User: How can a small helical binder grip a surface where positively charged arginines and lysines sit beside nonpolar patches? The target is a PPOX class F420-dependent oxidoreductase from Ktedonobacter sp., and the binder has 87 residues.

Target: MTNESANTKSKADNPFSYLDEYQFIRLTTFRKSGVAVPTTVWFGQDNGRLYVTTMNTAGKIKRIRNNGHVLLAPCDRTGQTILGKEIEAHAHLLSKSEFGQAHASLAAKYGEQFTAITARALPSTNMERVYFAIEPV

Starting binder: MEKEIAKMAQEIQKKLDKLEDRVSASSEKAYQDLLHKADQGQELFYFAPAADPKLLDKLYKEFGEISERLDKLKKDIEEAERRERNQ

Co-folded model of the target and the binder:
């Protein structure tokens, strides 16, 4: 395996490094009208990029597909208490070949709680767990 | 129960999508509130342990309420559209 340290941003250069201490972010996506839609999500981090999982049918997937501009801030479980600065970022959907890396980052952070949730049988053949990445801007 | 909740969540998303471009200024706050509650409920459902019956019962009730409120909101939007046509 090649040494990936050459491809990793230093902590000083990573705008998301301050998020490592937090369990949740309030992720704001936008409707076509421009109206903000904040939701609270888990997130993993790897190589200066955040990873989030949801279902292909979730409304935030539609919003990100249309407009990848997002805002994020660390928050409590409810999203009502903001625990750190809000920053701009760009979200984009991942291809299936990228799902493994995204899954691993979340599993490393949340452990068996996360892997138990993702092992759950999906209730419909039209549902699929998907992942998206969030990049600094 | 999980299949029923998943079906409710999908129908709620369909209702939200159908109304999104029709929401007037007078109904925008109600629509946004329901959109937020639906997103939060979907995240709770997809990230909950599969065998938590208290959570599933709560989500079933909440999704039922959201669906009913969306039906009412649709009627409010249709009334606003009718008033605009009559002016």
């Amino acid at each position: 395996m090649t040494n990936e340290s050459a491809n990793t941003k230093s902590k000083a250069d990573n705008p998301f490094s301050y998020l490592d201490e937090y369990q949740f972010i309030r992720l704001t996506t936008f409707r076509k009208s421009g109206v903000a839609v904040p939701t609270t999500v888990w997130f993993g981090q790897d190589n200066g990029r955040l990873y989030v999982t949801t279902m292909n049918t979730a409304g935030k997937i539609k919003r990100i597909r249309n407009n990848g501009h997002v805002l994020l801030a660390p928050c409590d479980r409810t999203g009502q208490t903001i625990l750190g600065k809000e920053i701009e970022a760009h979200a984009h959907l991942l291809s299936k070949s990228e799902f493994g890396q995204a899954h691993a980052s979340l599993a490393a952070k949340y452990g068996e709680q996360f892997t138990a949730i993702t092992a759950r049988a999906l209730p419909s053949t039209n549902m699929e767990r998907v992942y998206f990445a969030i990049e600094p801007v | 129960m999980e299949k029923e909740i998943a079906k409710m969540a999908q129908e709620i998303q369909k209702k939200l999508d159908k109304l999104e471009d029709r929401v007037s200024a007078s109904s925008e706050k109600a629509y946004q509130d329901l959109l937020h509650k639906a997103d939060q409920g979907q995240e709770l459902f997809y990230f909950a342990p599969a065998a938590d019956p208290k959570l599933l019962d709560k989500l079933y009730k909440e999704f039922g309420e959201i669906s009913e409120r969306l039906d009412k909101l649709k009627k409010d939007i249709e009334e606003a559209e009718r008033r605009e046509r009559n002016q």

Advisor: It has to suit both chemistries in a single pose. Every structure and binding change here is predicted, not measured. Each round mutates the reference, the best binder so far, and is compared with it.

User: If the binder carries F45Y/A48W, does binding strengthen?

Advisor: No, predicted binding weakens sharply. In the reference, helix 2's Phe45 lies against target Arg120, which loop residue Ala48 grazes. The bulkier pair may crowd that spot, but the variant has no reliable pose to check.

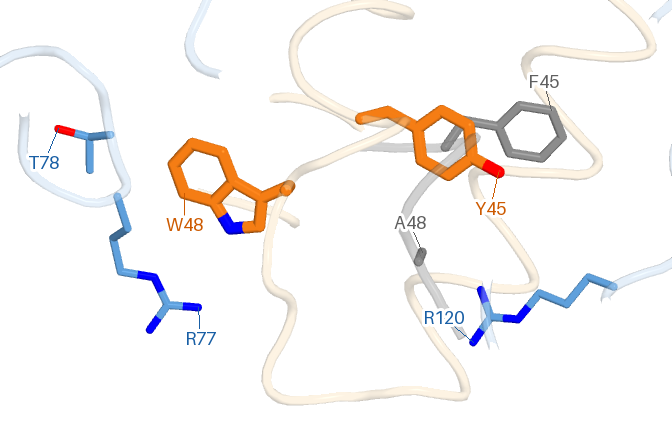
F45Y/A48W near target Arg77, Thr78 and Arg120, with old side chains gray, new ones orange and target residues blue. These views use one predicted model apiece and draw its polar contacts as dashes; the description keeps to bonds found in a majority of the models.

User: Is Q13H/F47W a poorer binder than the reference?

Advisor: Yes, predicted to be much poorer. Helix 1's Gln13 skims target Thr57 and Gly59, while Phe47 rests on target Thr53. Tryptophan may be too large there, though the uncertain pose leaves the cause open.

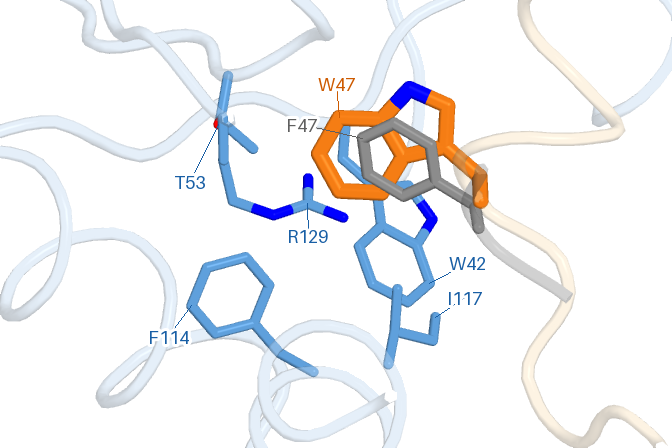
F47W among target Trp42, Thr53, Phe114 and Ile117.

User: Which way does binding move with E28K/E43A?

Advisor: Steeply downward in the prediction, with no dependable pose. Helix 2 gives up the acids that form salt bridges with the target: Glu28 with Arg31, and Glu43 with Lys60. Glu43's hydrogen bond to target Thr54 is also beyond an alanine side chain.

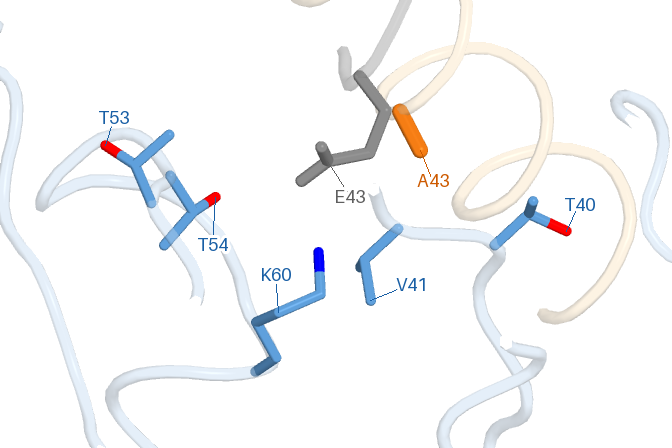
E43A near target Thr54 and Lys60.

User: Would D17N/F45H strengthen binding?

Advisor: No, it is expected to weaken greatly. Asparagine lacks the charge that pairs binder Asp17 with target Lys62, and histidine offers target Arg120 a smaller, more polar ring. Without a trustworthy pose, either could be responsible.

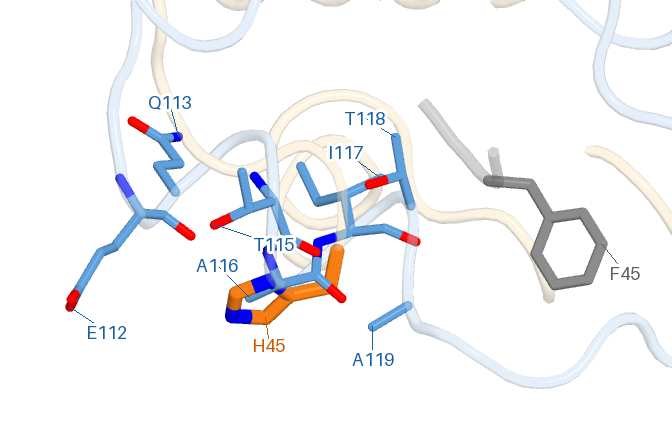
F45H, overlaid on the earlier design's pose, near target Ala116 and Ile117.

User: Does Q32F/A48E make a poorer binder?

Advisor: Yes, predicted binding is poorer. Binder Gln32 hydrogen-bonds to target Arg31 and the Ala36 backbone; phenylalanine instead leans on target Val35, and binder Glu28's salt bridge disappears. Glu48 gains a backbone hydrogen bond to target Arg120, apparently too little compensation.

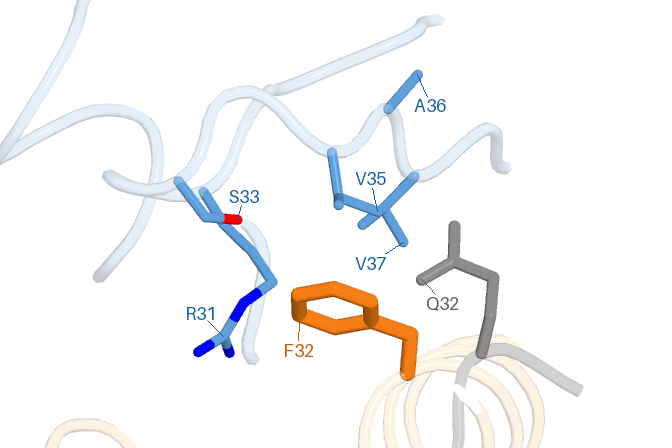
Q32F beside target Arg31, Val35 and Ala36.

User: Where does E20W/Y46W take binding?

Advisor: Far downward, the prediction says, and the pose is unresolved. Binder Glu20 bridges target Arg31 and Lys62, while Tyr46 nestles against target Met55 and Met127. The tryptophans remove a charge and add bulk, either plausibly disruptive.

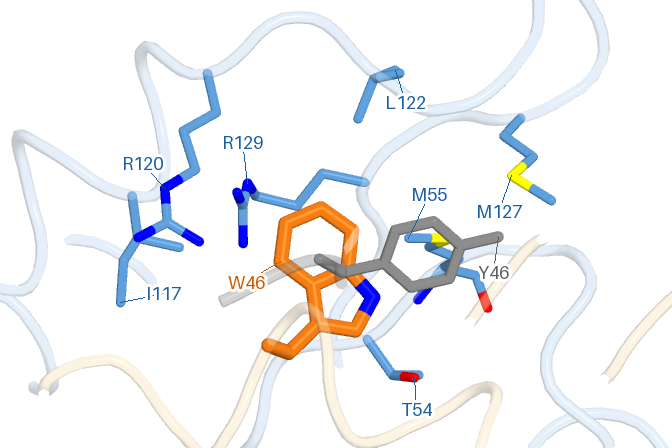
Y46W near target Met55, Met127 and Arg129.

User: With Q10H/Y31Q, does binding get stronger?

Advisor: No, modelled binding weakens. Binder His10 settles against target Pro123, Ser124 and Met127, where glutamine made only glancing contact. But Gln31 loses the tyrosine's packing on target Arg31, and salt bridges from binder Asp17, Glu20 and Glu28 break, probably outweighing that gain.

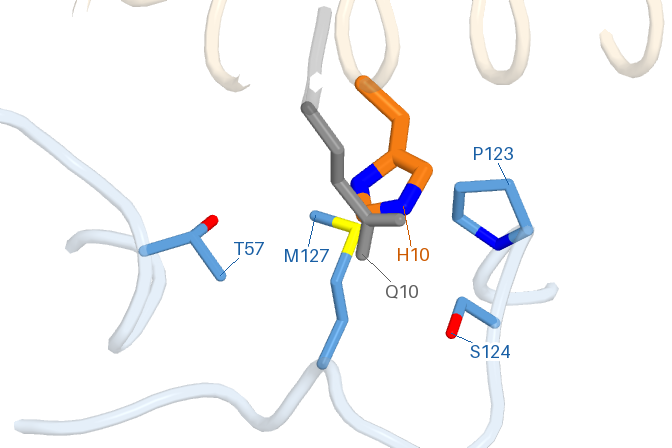
Q10H beside target Pro123, Ser124 and Met127.

User: Is E20Q/D39S poorer than the reference?

Advisor: Yes, far poorer by prediction, with no credible pose. Neutral side chains cannot reproduce binder Glu20's salt bridges or Asp39's to target Arg63, suggesting that charge matters along this stretch.

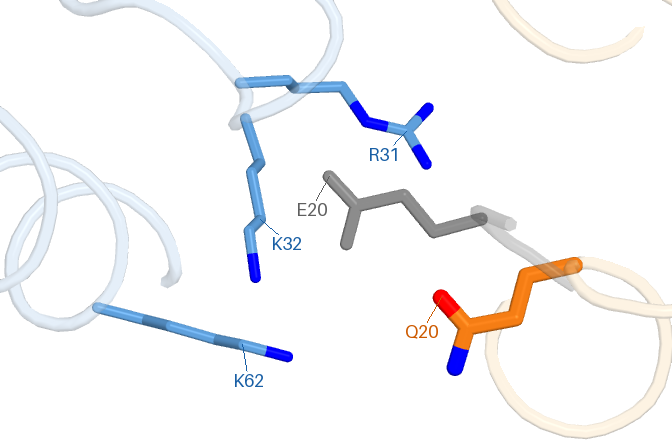
E20Q near target Arg31, Lys32 and Lys62.

User: Suppose the reference acquires D17S/F47M. Which way does binding go?

Advisor: Strongly upward in the prediction, making this the new reference. Binder Met47 keeps phenylalanine's contact with target Thr53 and also reaches Trp42 and Ile117. Its flexible chain may fit this largely nonpolar pocket better than a rigid ring. Ser17 still touches target Lys62, without the salt bridge.

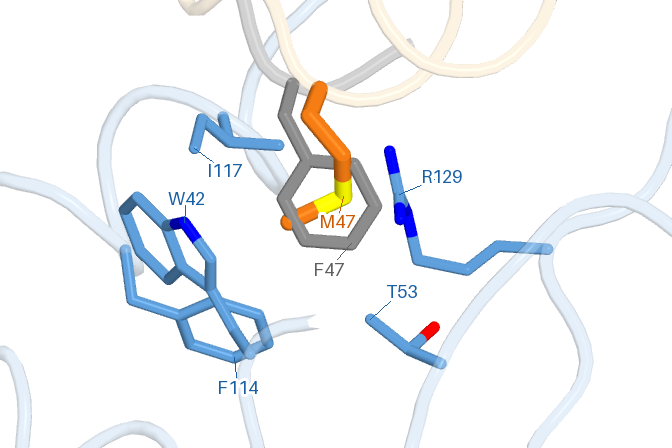
F47M among target Trp42, Thr53, Phe114 and Ile117.

User: Would adding Q10E/S17D strengthen binding?

Advisor: Yes, predicted binding improves, and both mutations carry forward. Binder Asp17 restores the salt bridge to target Lys62, while Glu10 leaves target Thr57 and only brushes the region around Ser124. Binder Met47 now reaches target Phe114. With Ser17 gone, methionine looks the likelier source of the previous gain.

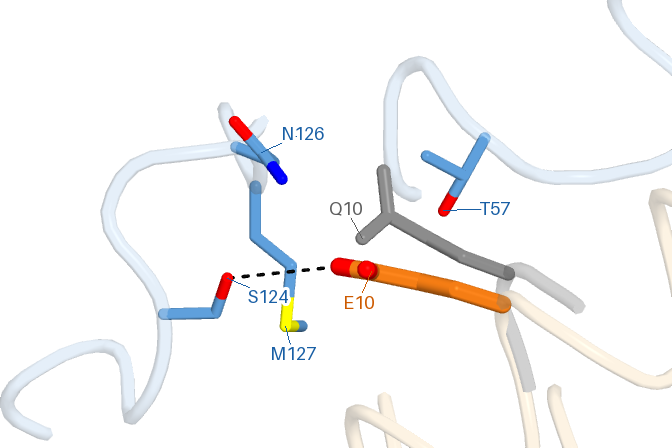
Q10E near target Thr57, Ser124, Asn126 and Met127.

User: Is the E28R/A48E variant a poorer binder?

Advisor: Yes, computed to be much poorer. Binder Arg28 loses the salt bridge to target Arg31, presumably because like charges repel. Glu48 also drops the backbone hydrogen bond that Ala48 now makes to target Arg120.

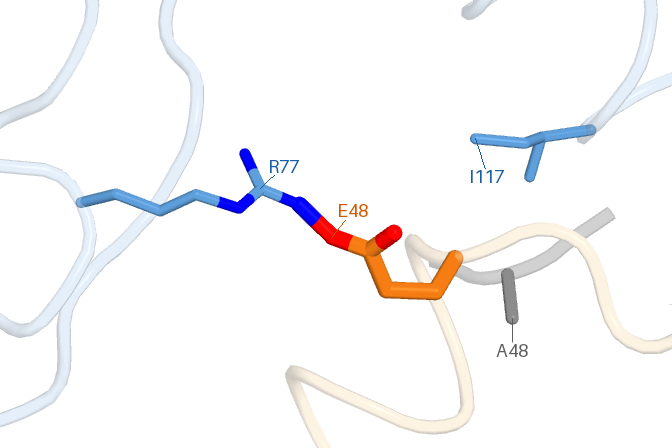
A48E near target Arg77 and Ile117.

User: In which direction does Y31Q/A48Y shift binding?

Advisor: Sharply downward, as modelled. Binder Tyr48 keeps the backbone bond to target Arg120, but Gln31 hardly reaches target Arg31. Binder Glu28's salt bridge goes, as in the earlier Y31Q round, so tyrosine's ring may hold that arginine in place.

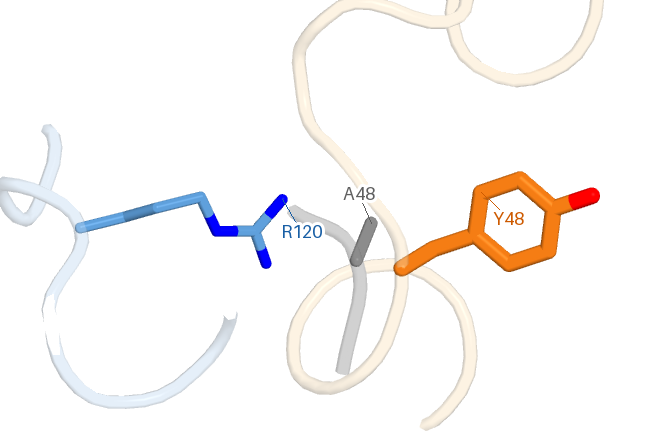
A48Y beside target Arg120.

User: If the binder carries A6W/E10S, does it bind more strongly?

Advisor: Yes, predicted binding strengthens, giving a new reference. On helix 1, Ala6 touches only target Pro123, whereas tryptophan spreads across Met55, Leu122, Pro123 and Met127. Binder Tyr46 lets go of target Thr57 and Met127, and Ser10 makes no lasting contact, so covering this nonpolar patch is the likely benefit.

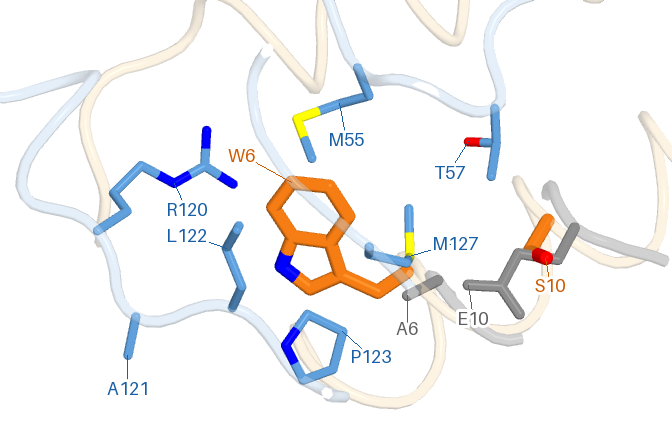
A6W/E10S near target Met55, Leu122, Pro123 and Met127.

User: Does W6L/A48Y leave a poorer binder?

Advisor: Yes, a much poorer one in the prediction. The smaller binder Leu6 keeps target Pro123 and Met127 but misses Met55 and Leu122. Tyr48 adds contact with target Arg77, yet it appears in another steep decline too, so leucine alone cannot be blamed.

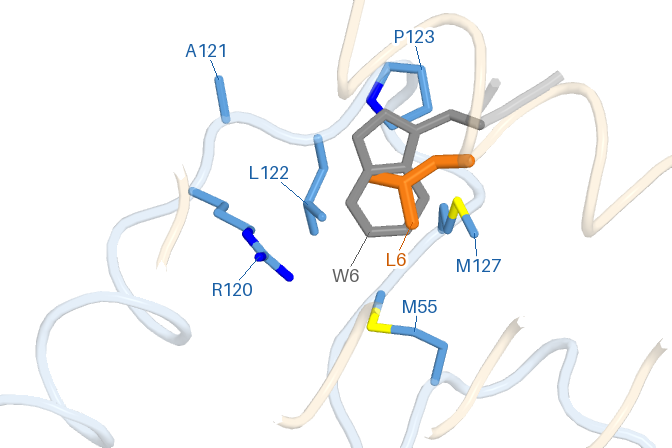
W6L near target Met55, Leu122, Pro123 and Met127.

User: Which way would L35E/D39E move binding?

Advisor: Probably nowhere; predicted binding stays about level, and the reference stands. Binder Glu35 swaps leucine's packing on target Arg31 for salt bridges to Arg31 and Arg63, while Glu39 keeps aspartate's bridge to Arg63. Binder Glu20 and Gln32 lose their bonds to target Arg31, perhaps cancelling the gain.

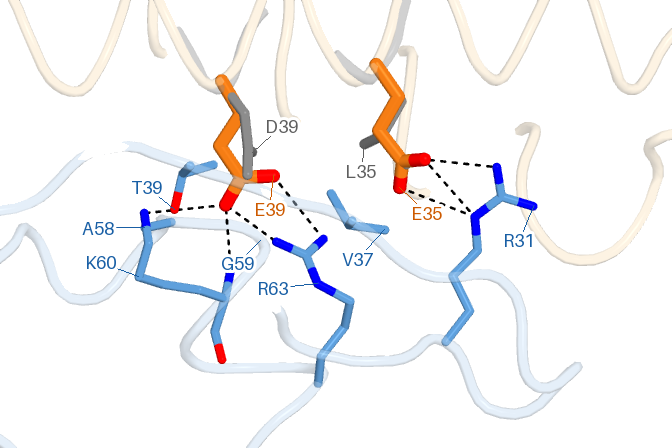
L35E/D39E near target Arg31, Val37, Thr39 and Arg63.

User: Would E2K/E28D make binding stronger?

Advisor: No, it is predicted to weaken greatly. Binder Lys2 forfeits glutamate's salt bridge to target Arg120. Asp28 keeps its charge but loses target Arg31, possibly because it is too short.

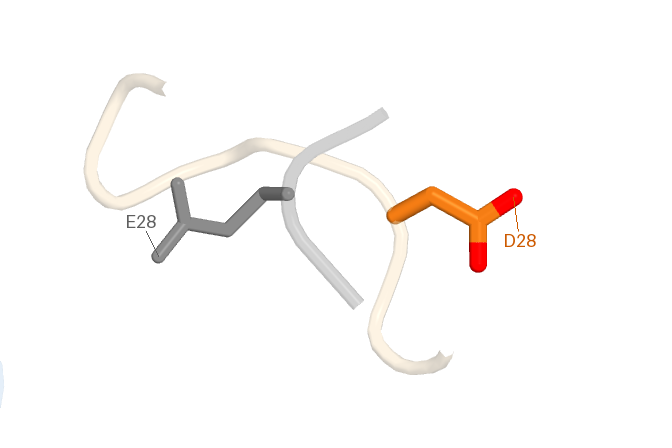
E28D, with the old binder overlaid on the new pose and no target residue close enough to draw.

User: Which design is best overall, and what does this target want?

Advisor: The best carries A6W/Q10S/F47M relative to the start. It is predicted to bind far better, with a confidently modelled interface.

Final binder: MEKEIWKMASEIQKKLDKLEDRVSASSEKAYQDLLHKADQGQELFYMAPAADPKLLDKLYKEFGEISERLDKLKKDIEEAERRERNQ

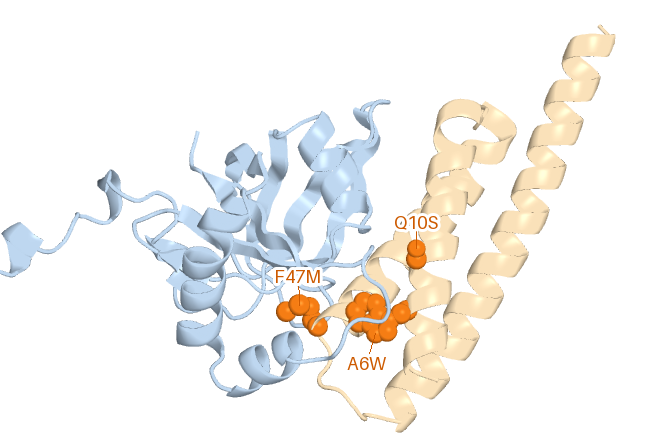
The final complex, with the target pale blue, the binder pale orange and side chains differing from the start as orange spheres.

The predictions favor a broad aromatic at binder position 6, over target Met55, Leu122, Pro123 and Met127, and flexible methionine at 47, against target Trp42, Thr53 and Phe114.

They also favor binder acids facing the target's positive charges: Glu2 for Arg120, Asp17 and Glu20 for Lys62, Glu20 and Glu28 for Arg31, Asp39 for Arg63, and Glu43 for Lys60. Binder Tyr31 and Gln32 help enclose target Arg31, while Phe45, Tyr46 and a small Ala48 suit the region around target Arg120 and Met55.

Mutations come in pairs, so individual effects remain inferences. Still, the predictions argue against reversing or shortening Glu28, stripping acids from positions 20, 39 or 43, losing the ring at 31, or adding bulk at 45 through 48.